# A minibinder against a RelE/ParE family toxin

The starting design was a helical minibinder of 87 residues, and its target was a bacterial toxin of the RelE/ParE family, from a type II toxin-antitoxin system. How the two sat together was uncertain, because the binder had no reliable position on the toxin. Every structure here was computed, as was every verdict on binding; none was measured.

Target sequence: MPETRVIFFQDDRGEVPVLKWLNKLLKQDRKGYANCIARIEQLAEYGFELRRPAADFLRDGIYELRAKHIRVQYRILYFFHGQNVVILAHAIIKEDNQVPEREIDLALTYKNLFILNSEVHTYIESEEETDEEN

Starting binder sequence: MTLEEAQAKLVILTAEAAAALKSNYRDIDKAQDELYLFEDDVEEALEQSRKENGTAQDADFQQILKVIEDLMTQLVERRAELLAASQ

Co-folded model of the target and the binder:
Amino acid sequence: MPETRVIFFQDDRGEVPVLKWLNKLLKQDRKGYANCIARIEQLAEYGFELRRPAADFLRDGIYELRAKHIRVQYRILYFFHGQNVVILAHAIIKEDNQVPEREIDLALTYKNLFILNSEVHTYIESEEETDEEN
Amino acid sequence: MTLEEAQAKLVILTAEAAAALKSNYRDIDKAQDELYLFEDDVEEALEQSRKENGTAQDADFQQILKVIEDLMTQLVERRAELLAASQ
Repeated sequence: MPETRVIFFQDDRGEVPVLKWLNKLLKQDRKGYANCIARIEQLAEYGFELRRPAADFLRDGIYELRAKHIRVQYRILYFFHGQNVVILAHAIIKEDNQVPEREIDLALTYKNLFILNSEVHTYIESEEETDEEN
Repeated sequence: MTLEEAQAKLVILTAEAAAALKSNYRDIDKAQDELYLFEDDVEEALEQSRKENGTAQDADFQQILKVIEDLMTQLVERRAELLAASQ
């Protein structure tokens, strides 16, 4: 049973960046997708206690969740809302030794939007949604 | 880390992964973390070997990386089975 609720950030246009990124990854690299899902499930289990190598702090309340497959490294940037809620904000394929500052800034922008109006920026899953978005 | 040291550690981690596949969710997570870190060590060893030996050891290091990938795939799949069974 997960002890931490994991929520996808939803932007002003109704797009869900991390979910869209994961759906794309599923089509291109099923094993990479599975590794990312396993890490998300660990984040739900362990919450703020999740640490290296699975997760690390970046800055300004933004954390990175770490996954990889073969030589491709994935990062899902997230932040906490209270002690028991995590918001998945932005996901990337890491190409350098560090997560680029622009990617952290984007996650921070999403964090700030979420703080201002969390209900608008909380994705609520629909049972019929995945087939209709393409 | 030398090729010989990497090969010896792979034997150990393979045994630990096999045990984790027969065990609980937390043992699987621990085995995944160990393999994740070991994969980084192997990639660094491969790069160092290329500086010192050219490509002479590439095939052997690549085989280690392939085994790590296969073990991690099994652990991820088993983890998913355990979660599905616990609902």

Each step made one substitution in the best binder so far, called the incumbent, and compared the variant with it.

## 1. K30E

Predicted engagement of the target by the K30E variant waned. The substitution reversed a charge on the binder's second helix. Neither version could be placed reliably on the toxin, so no contact explained the decline. The starting design remained the incumbent.

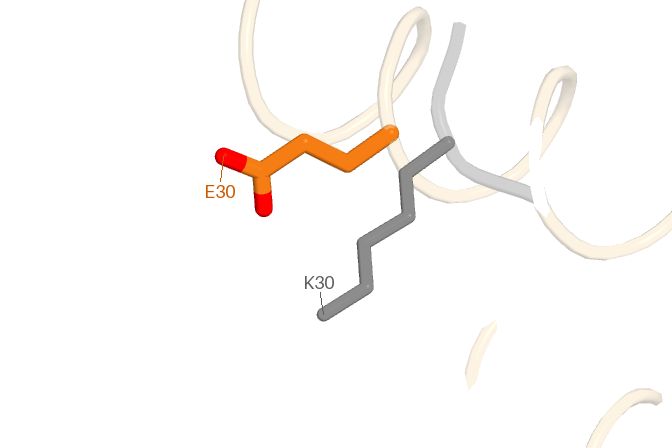
K30E, with no target residue near enough to draw; close-ups show the old side chain in gray, the new one in orange and target residues in blue. Here and below, any dashes link polar atoms that lie close in one sampled model; some don't hold up in repeat predictions, and the text doesn't count them.

## 2. L65F

For L65F, the computation gave tighter binding. The binder now took up a definite position, in which F65, on its third helix, only grazed target R71. So marginal a contact hardly explained the gain. The larger, more rigid ring may instead have steadied the binder's own helices. L65F was carried forward.

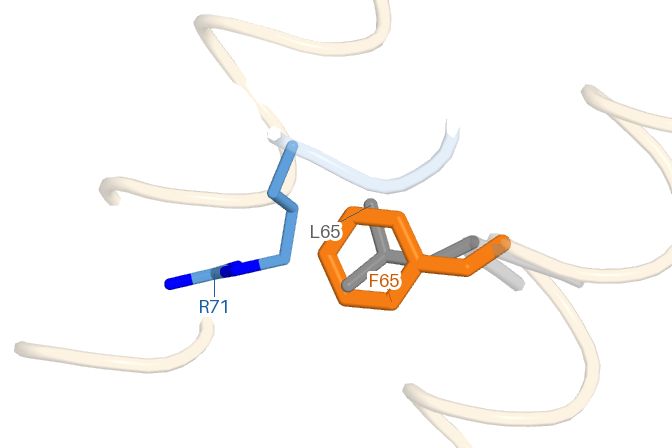
L65F and target R71.

## 3. L37N

The binder carrying L37N was predicted to underperform the incumbent. L37, on the second helix, had rested against target P53, and with asparagine the placement became uncertain. A proline ring offers a nonpolar surface that probably suited leucine better than a small polar amide. Leucine stayed.

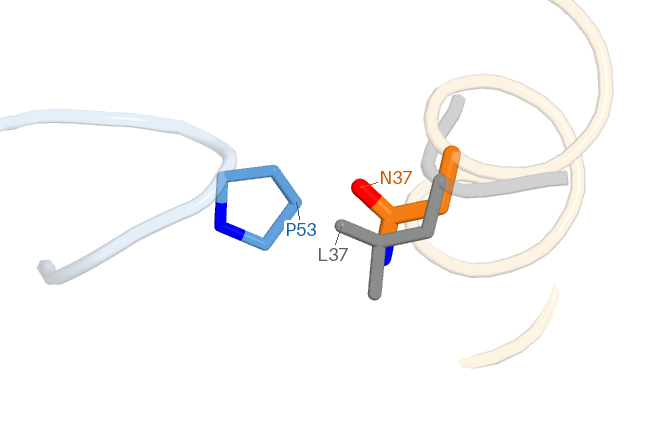
L37N and target P53.

## 4. E43R

E43R undermined the modelled interaction. Binder E43, on the second helix, had lain against R71 in a target loop, whereas the variant had no dependable binding position. Bringing one arginine up to another plausibly turned electrostatic attraction into repulsion. The substitution was dropped.

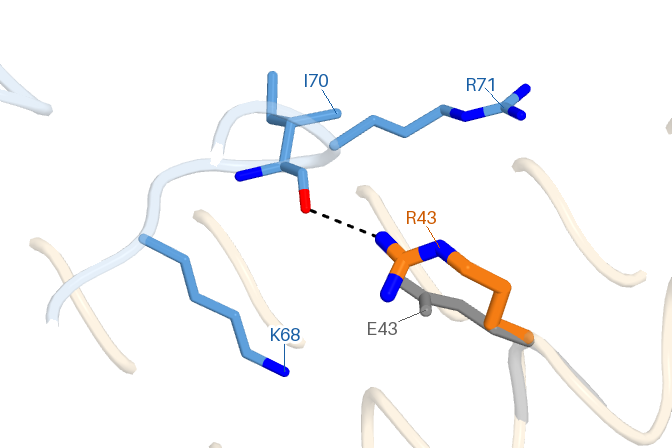
E43R with target K68, I70 and R71.

## 5. F65M

Binding by F65M was expected to be far poorer than the incumbent's. The light touch on target R71 gave way to an unresolved complex. Both methionine and leucine had now fared worse than phenylalanine here, suggesting that the ring's shape or rigidity mattered beyond hydrophobicity alone, although the target contacts did not reveal how. F65 was retained.

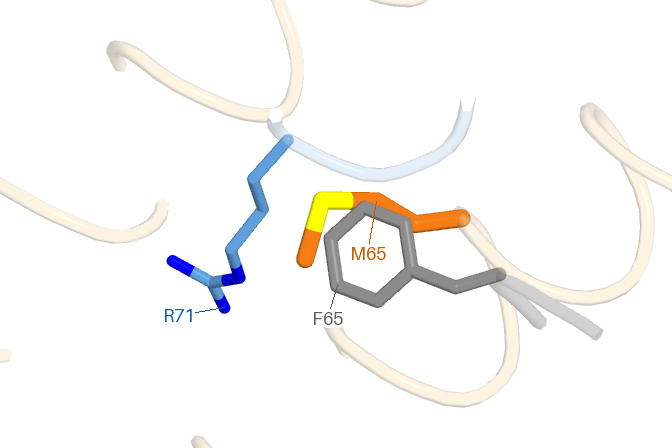
F65M and target R71.

## 6. R79I

With R79I, predicted engagement of the toxin fell sharply. R79, on the binder's third helix, had formed a salt bridge with E41 on a target helix. Isoleucine, short and uncharged, could not form such a pair, which may be why the variant found no settled position. The incumbent stood.

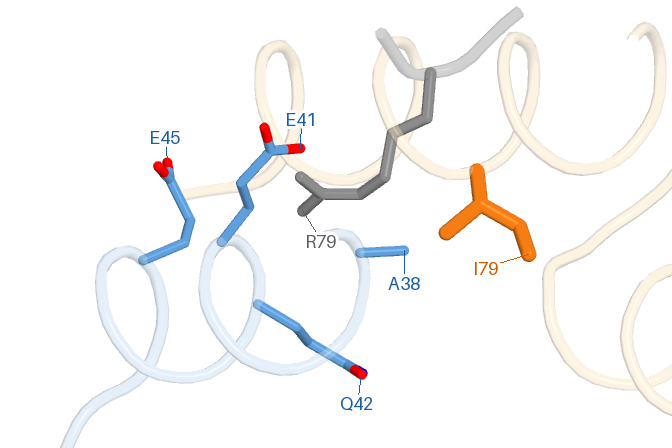
R79I with target A38, E41, Q42 and E45.

## 7. R79D

Much weaker binding was computed for R79D. Aspartate put a negative charge where arginine had paired with target E41, and again the complex was ill defined. Repulsion may have contributed, but neutral isoleucine had also caused a large decline, so the simplest inference was that the site needed arginine's positive charge and reach. R79 stayed.

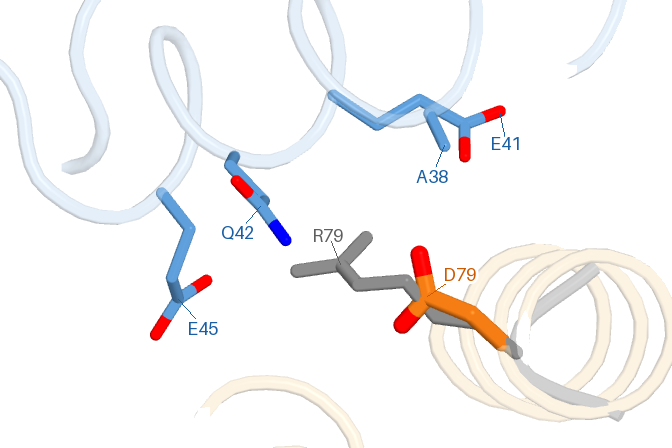
R79D, laid onto the earlier design's pose, with target A38, E41, Q42 and E45.

## 8. D33Q

The D33Q binder fell far short of the incumbent in predicted binding. D33, on the second helix, had made a salt bridge with target R39 while packing against target P53. The glutamine variant could not be positioned with confidence. An amide can still form hydrogen bonds, but it lacks the charge, and the longer side chain may also have fitted poorly beside the proline. Aspartate was kept.

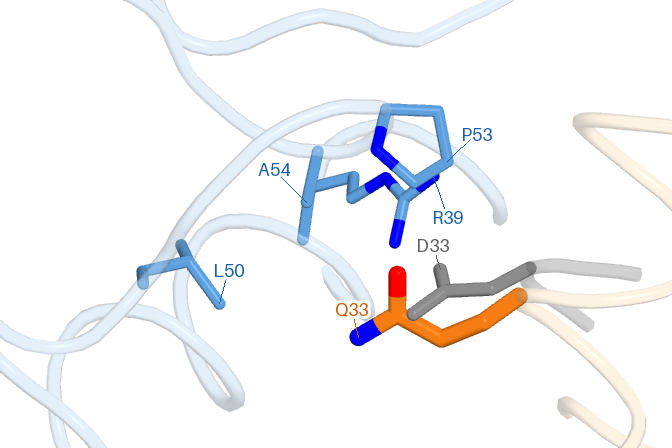
D33Q with target R39, L50, P53 and A54.

## 9. E43Q

Replacing E43 with glutamine weakened the modelled interaction. In place of the glutamate's contact with target R71, there was no trustworthy arrangement of the two proteins. Glutamine is nearly the same shape as glutamate, so this result, together with E43R, pointed to the negative charge as the useful property. The incumbent was unchanged.

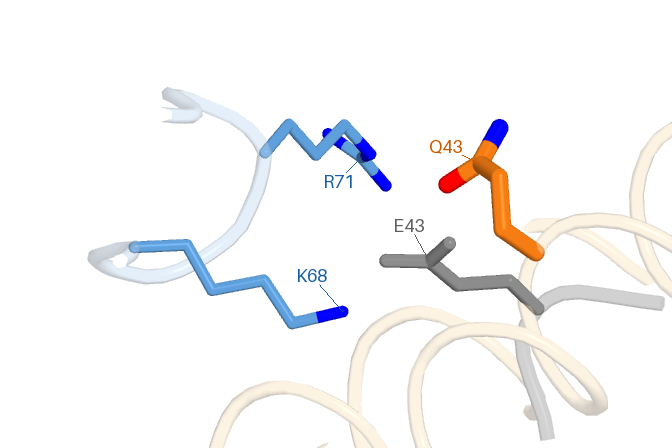
E43Q with target K68 and R71.

## 10. Q32Y

Q32Y was expected to bind far better than the incumbent. Q32, on the second helix, had hydrogen-bonded to target Q42. Tyrosine instead hydrogen-bonded to target N35 and packed against target R39. An aromatic ring can lie along an arginine side chain, and this broader contact probably helped.

The interface also shifted elsewhere. Binder Y25 came to rest on target Y46, while binder Y36 lost its contact with target R39. Binder E69 exchanged a salt bridge with target K31 and a hydrogen bond to target H69 for a hydrogen bond to the backbone of target I70. The gain could therefore not be assigned to one contact. Q32Y joined L65F in the incumbent.

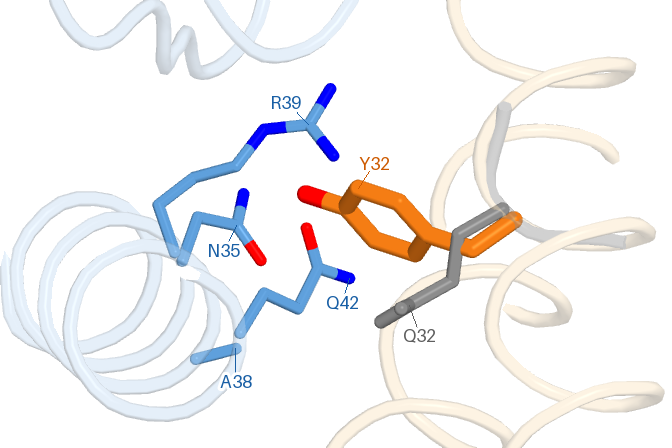
Q32Y with target N35, A38, R39 and Q42.

## 11. Y25R

Predicted engagement of the target strengthened with Y25R. Y25, on the second helix, had hydrogen-bonded to target E45 and packed against both that residue and target Y46. Arginine traded these contacts for a salt bridge with E45, and binder R79 gained one with the same glutamate. Binder D29 now lay close to target E45, an unfavorable meeting of like charges, but the two arginines plausibly more than offset it. Y25R was carried forward.

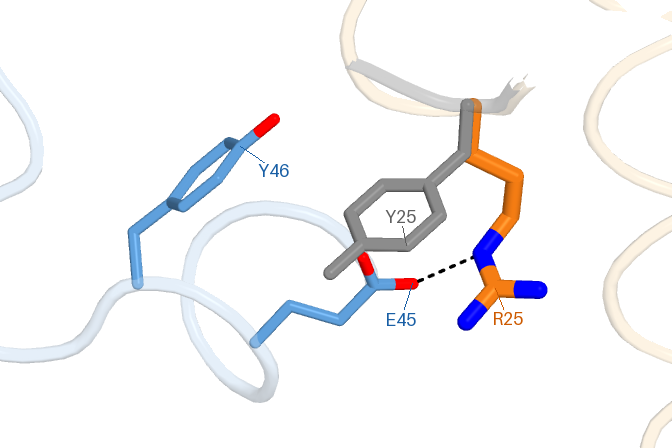
Y25R with target E45 and Y46.

## 12. E69D

Computed binding was essentially unaltered by E69D. E69, on the third helix, had packed against target I70 and hydrogen-bonded to its backbone. The shorter aspartate formed a salt bridge with target K31 and a hydrogen bond to target H69 instead. Binder Y32 also recovered its hydrogen bond to target N35, which was missing in the incumbent. The two sets of contacts seemed to be of similar worth, and E69 stayed.

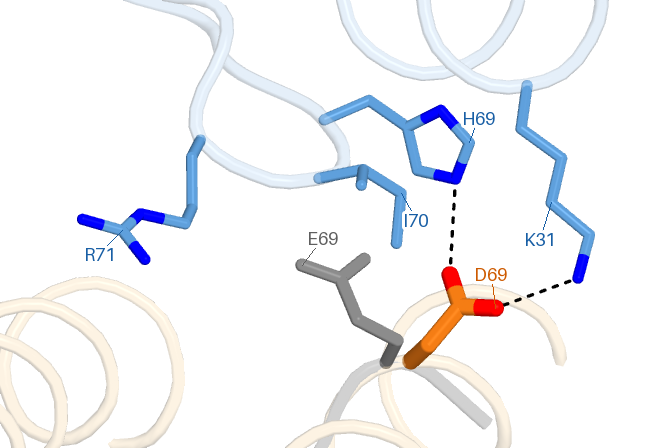
E69D with target K31, H69, I70 and R71.

## 13. Y36F

The binder carrying Y36F roughly matched the incumbent in predicted binding. Y36, on the second helix, had packed against target P53, A67 and K68, with a backbone hydrogen bond to K68. Phenylalanine preserved all of this and also touched target R39 and R66. The hydroxyl thus appeared dispensable, with the ring supplying the packing. Tyrosine was retained.

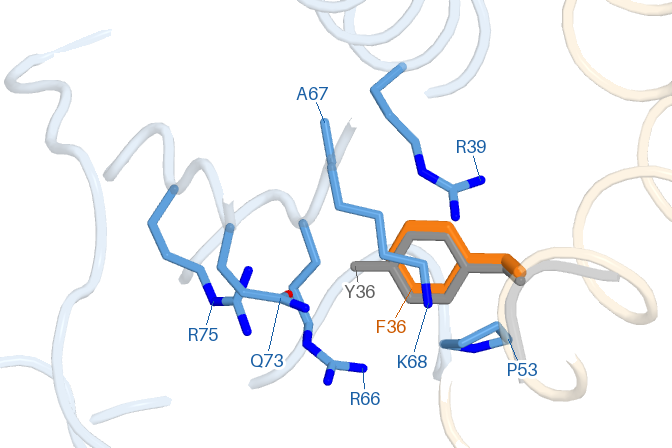
Y36F with target R39, P53, R66, A67 and K68.

## 14. L46E

L46E left the strength of the modelled interaction about where it was. L46, on the second helix, had only brushed target R71. Glutamate formed a salt bridge with it, and the hydrogen bond from binder Y32 to target N35 reappeared. Binder E43 already paired with that arginine, so a second acid perhaps had little to add. The substitution was not adopted.

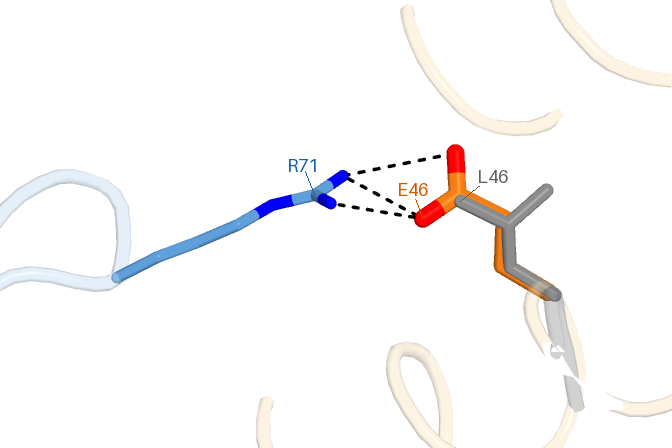
L46E and target R71.

## 15. Y32E

Binding by Y32E was expected to be much worse than the incumbent's. Y32 had packed against target R39, and with glutamate the binder no longer had a credible position. An acid might have seemed a natural partner for arginine, but binder D33 already filled that role. Since tyrosine had far outdone both glutamine and glutamate, the site probably favored a broad aromatic surface. Y32 stayed.

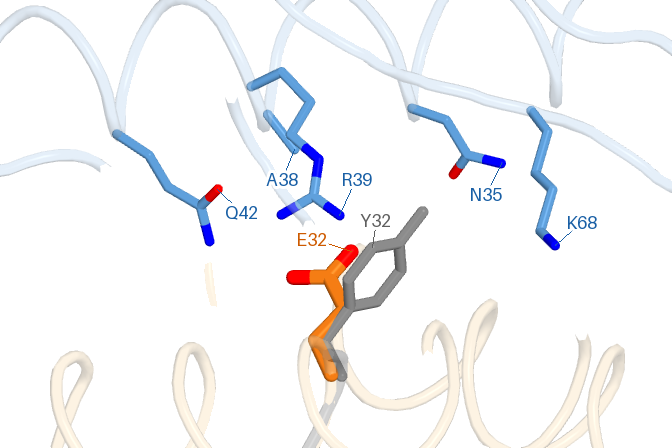
Y32E with target N35, A38, R39, Q42 and K68.

## 16. L83R

Predicted engagement of the toxin held roughly steady with L83R. L83, on the third helix, had packed against target E41. Arginine kept that contact, packed against target E45 as well, and formed salt bridges with target E3 and E45. These brought no clear benefit, possibly because binder R25 and R79 already served this acidic patch, and because exposed ion pairs compete with water. The incumbent was kept.

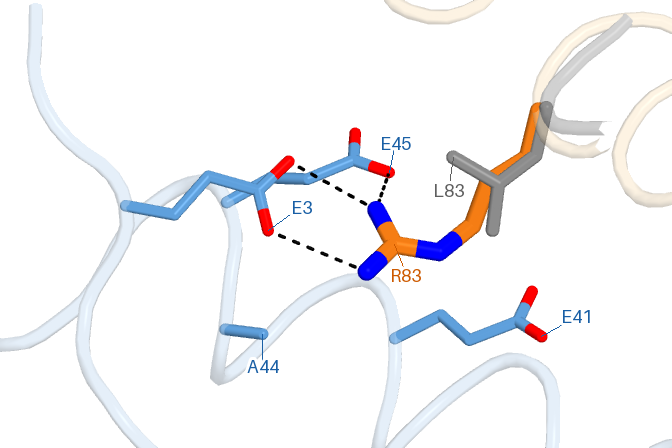
L83R with target E3, E41, A44 and E45.

## What the target favored

The best design was Y25R+Q32Y+L65F. It was predicted to bind far better than the starting design, and its modelled interface was well defined.

Final binder sequence: MTLEEAQAKLVILTAEAAAALKSNRRDIDKAYDELYLFEDDVEEALEQSRKENGTAQDADFQQIFKVIEDLMTQLVERRAELLAASQ

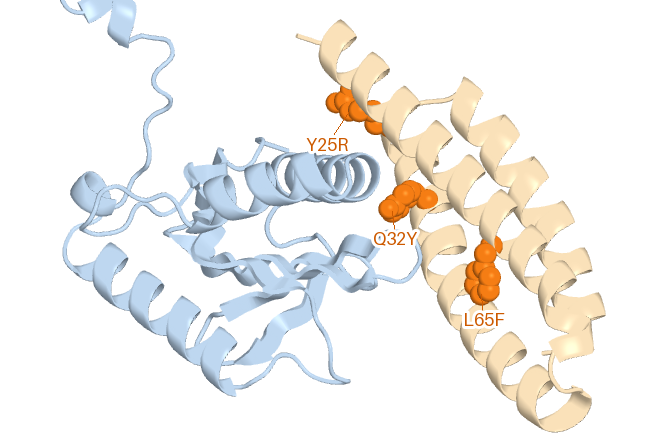
The whole final complex, with the target in pale blue, the binder in pale orange and the side chains that differ from the start as orange spheres.

The predictions favored a binder whose second and third helices matched the toxin's charged patches. Target E41 and E45 called for long, positive side chains, supplied by binder R79 and R25. The basic residues called for acids: binder D33 for target R39, and binder E43 for target R71. Binder E39 and D40 also paired with target K68, although neither was varied.

Among these charges, the models favored well-placed rings and nonpolar packing. Binder position 32 did best with tyrosine against target R39. Position 36 accepted tyrosine or phenylalanine against target P53, A67 and K68, and position 37 preferred leucine beside P53. Phenylalanine was preferred at binder position 65, despite making no substantial contact with the target. Binder T73 on target K31, V76 on target A34 and A38, and D29 on target Q42 and Y46 added untested support.

The changes to avoid, by these predictions, were removing the charge at binder positions 33, 43 or 79, putting asparagine at 37, and giving up the ring at 32 or 65. Positions 46, 69 and 83 tolerated the alternatives tried, but the new salt bridges there brought no clear gain in computed binding.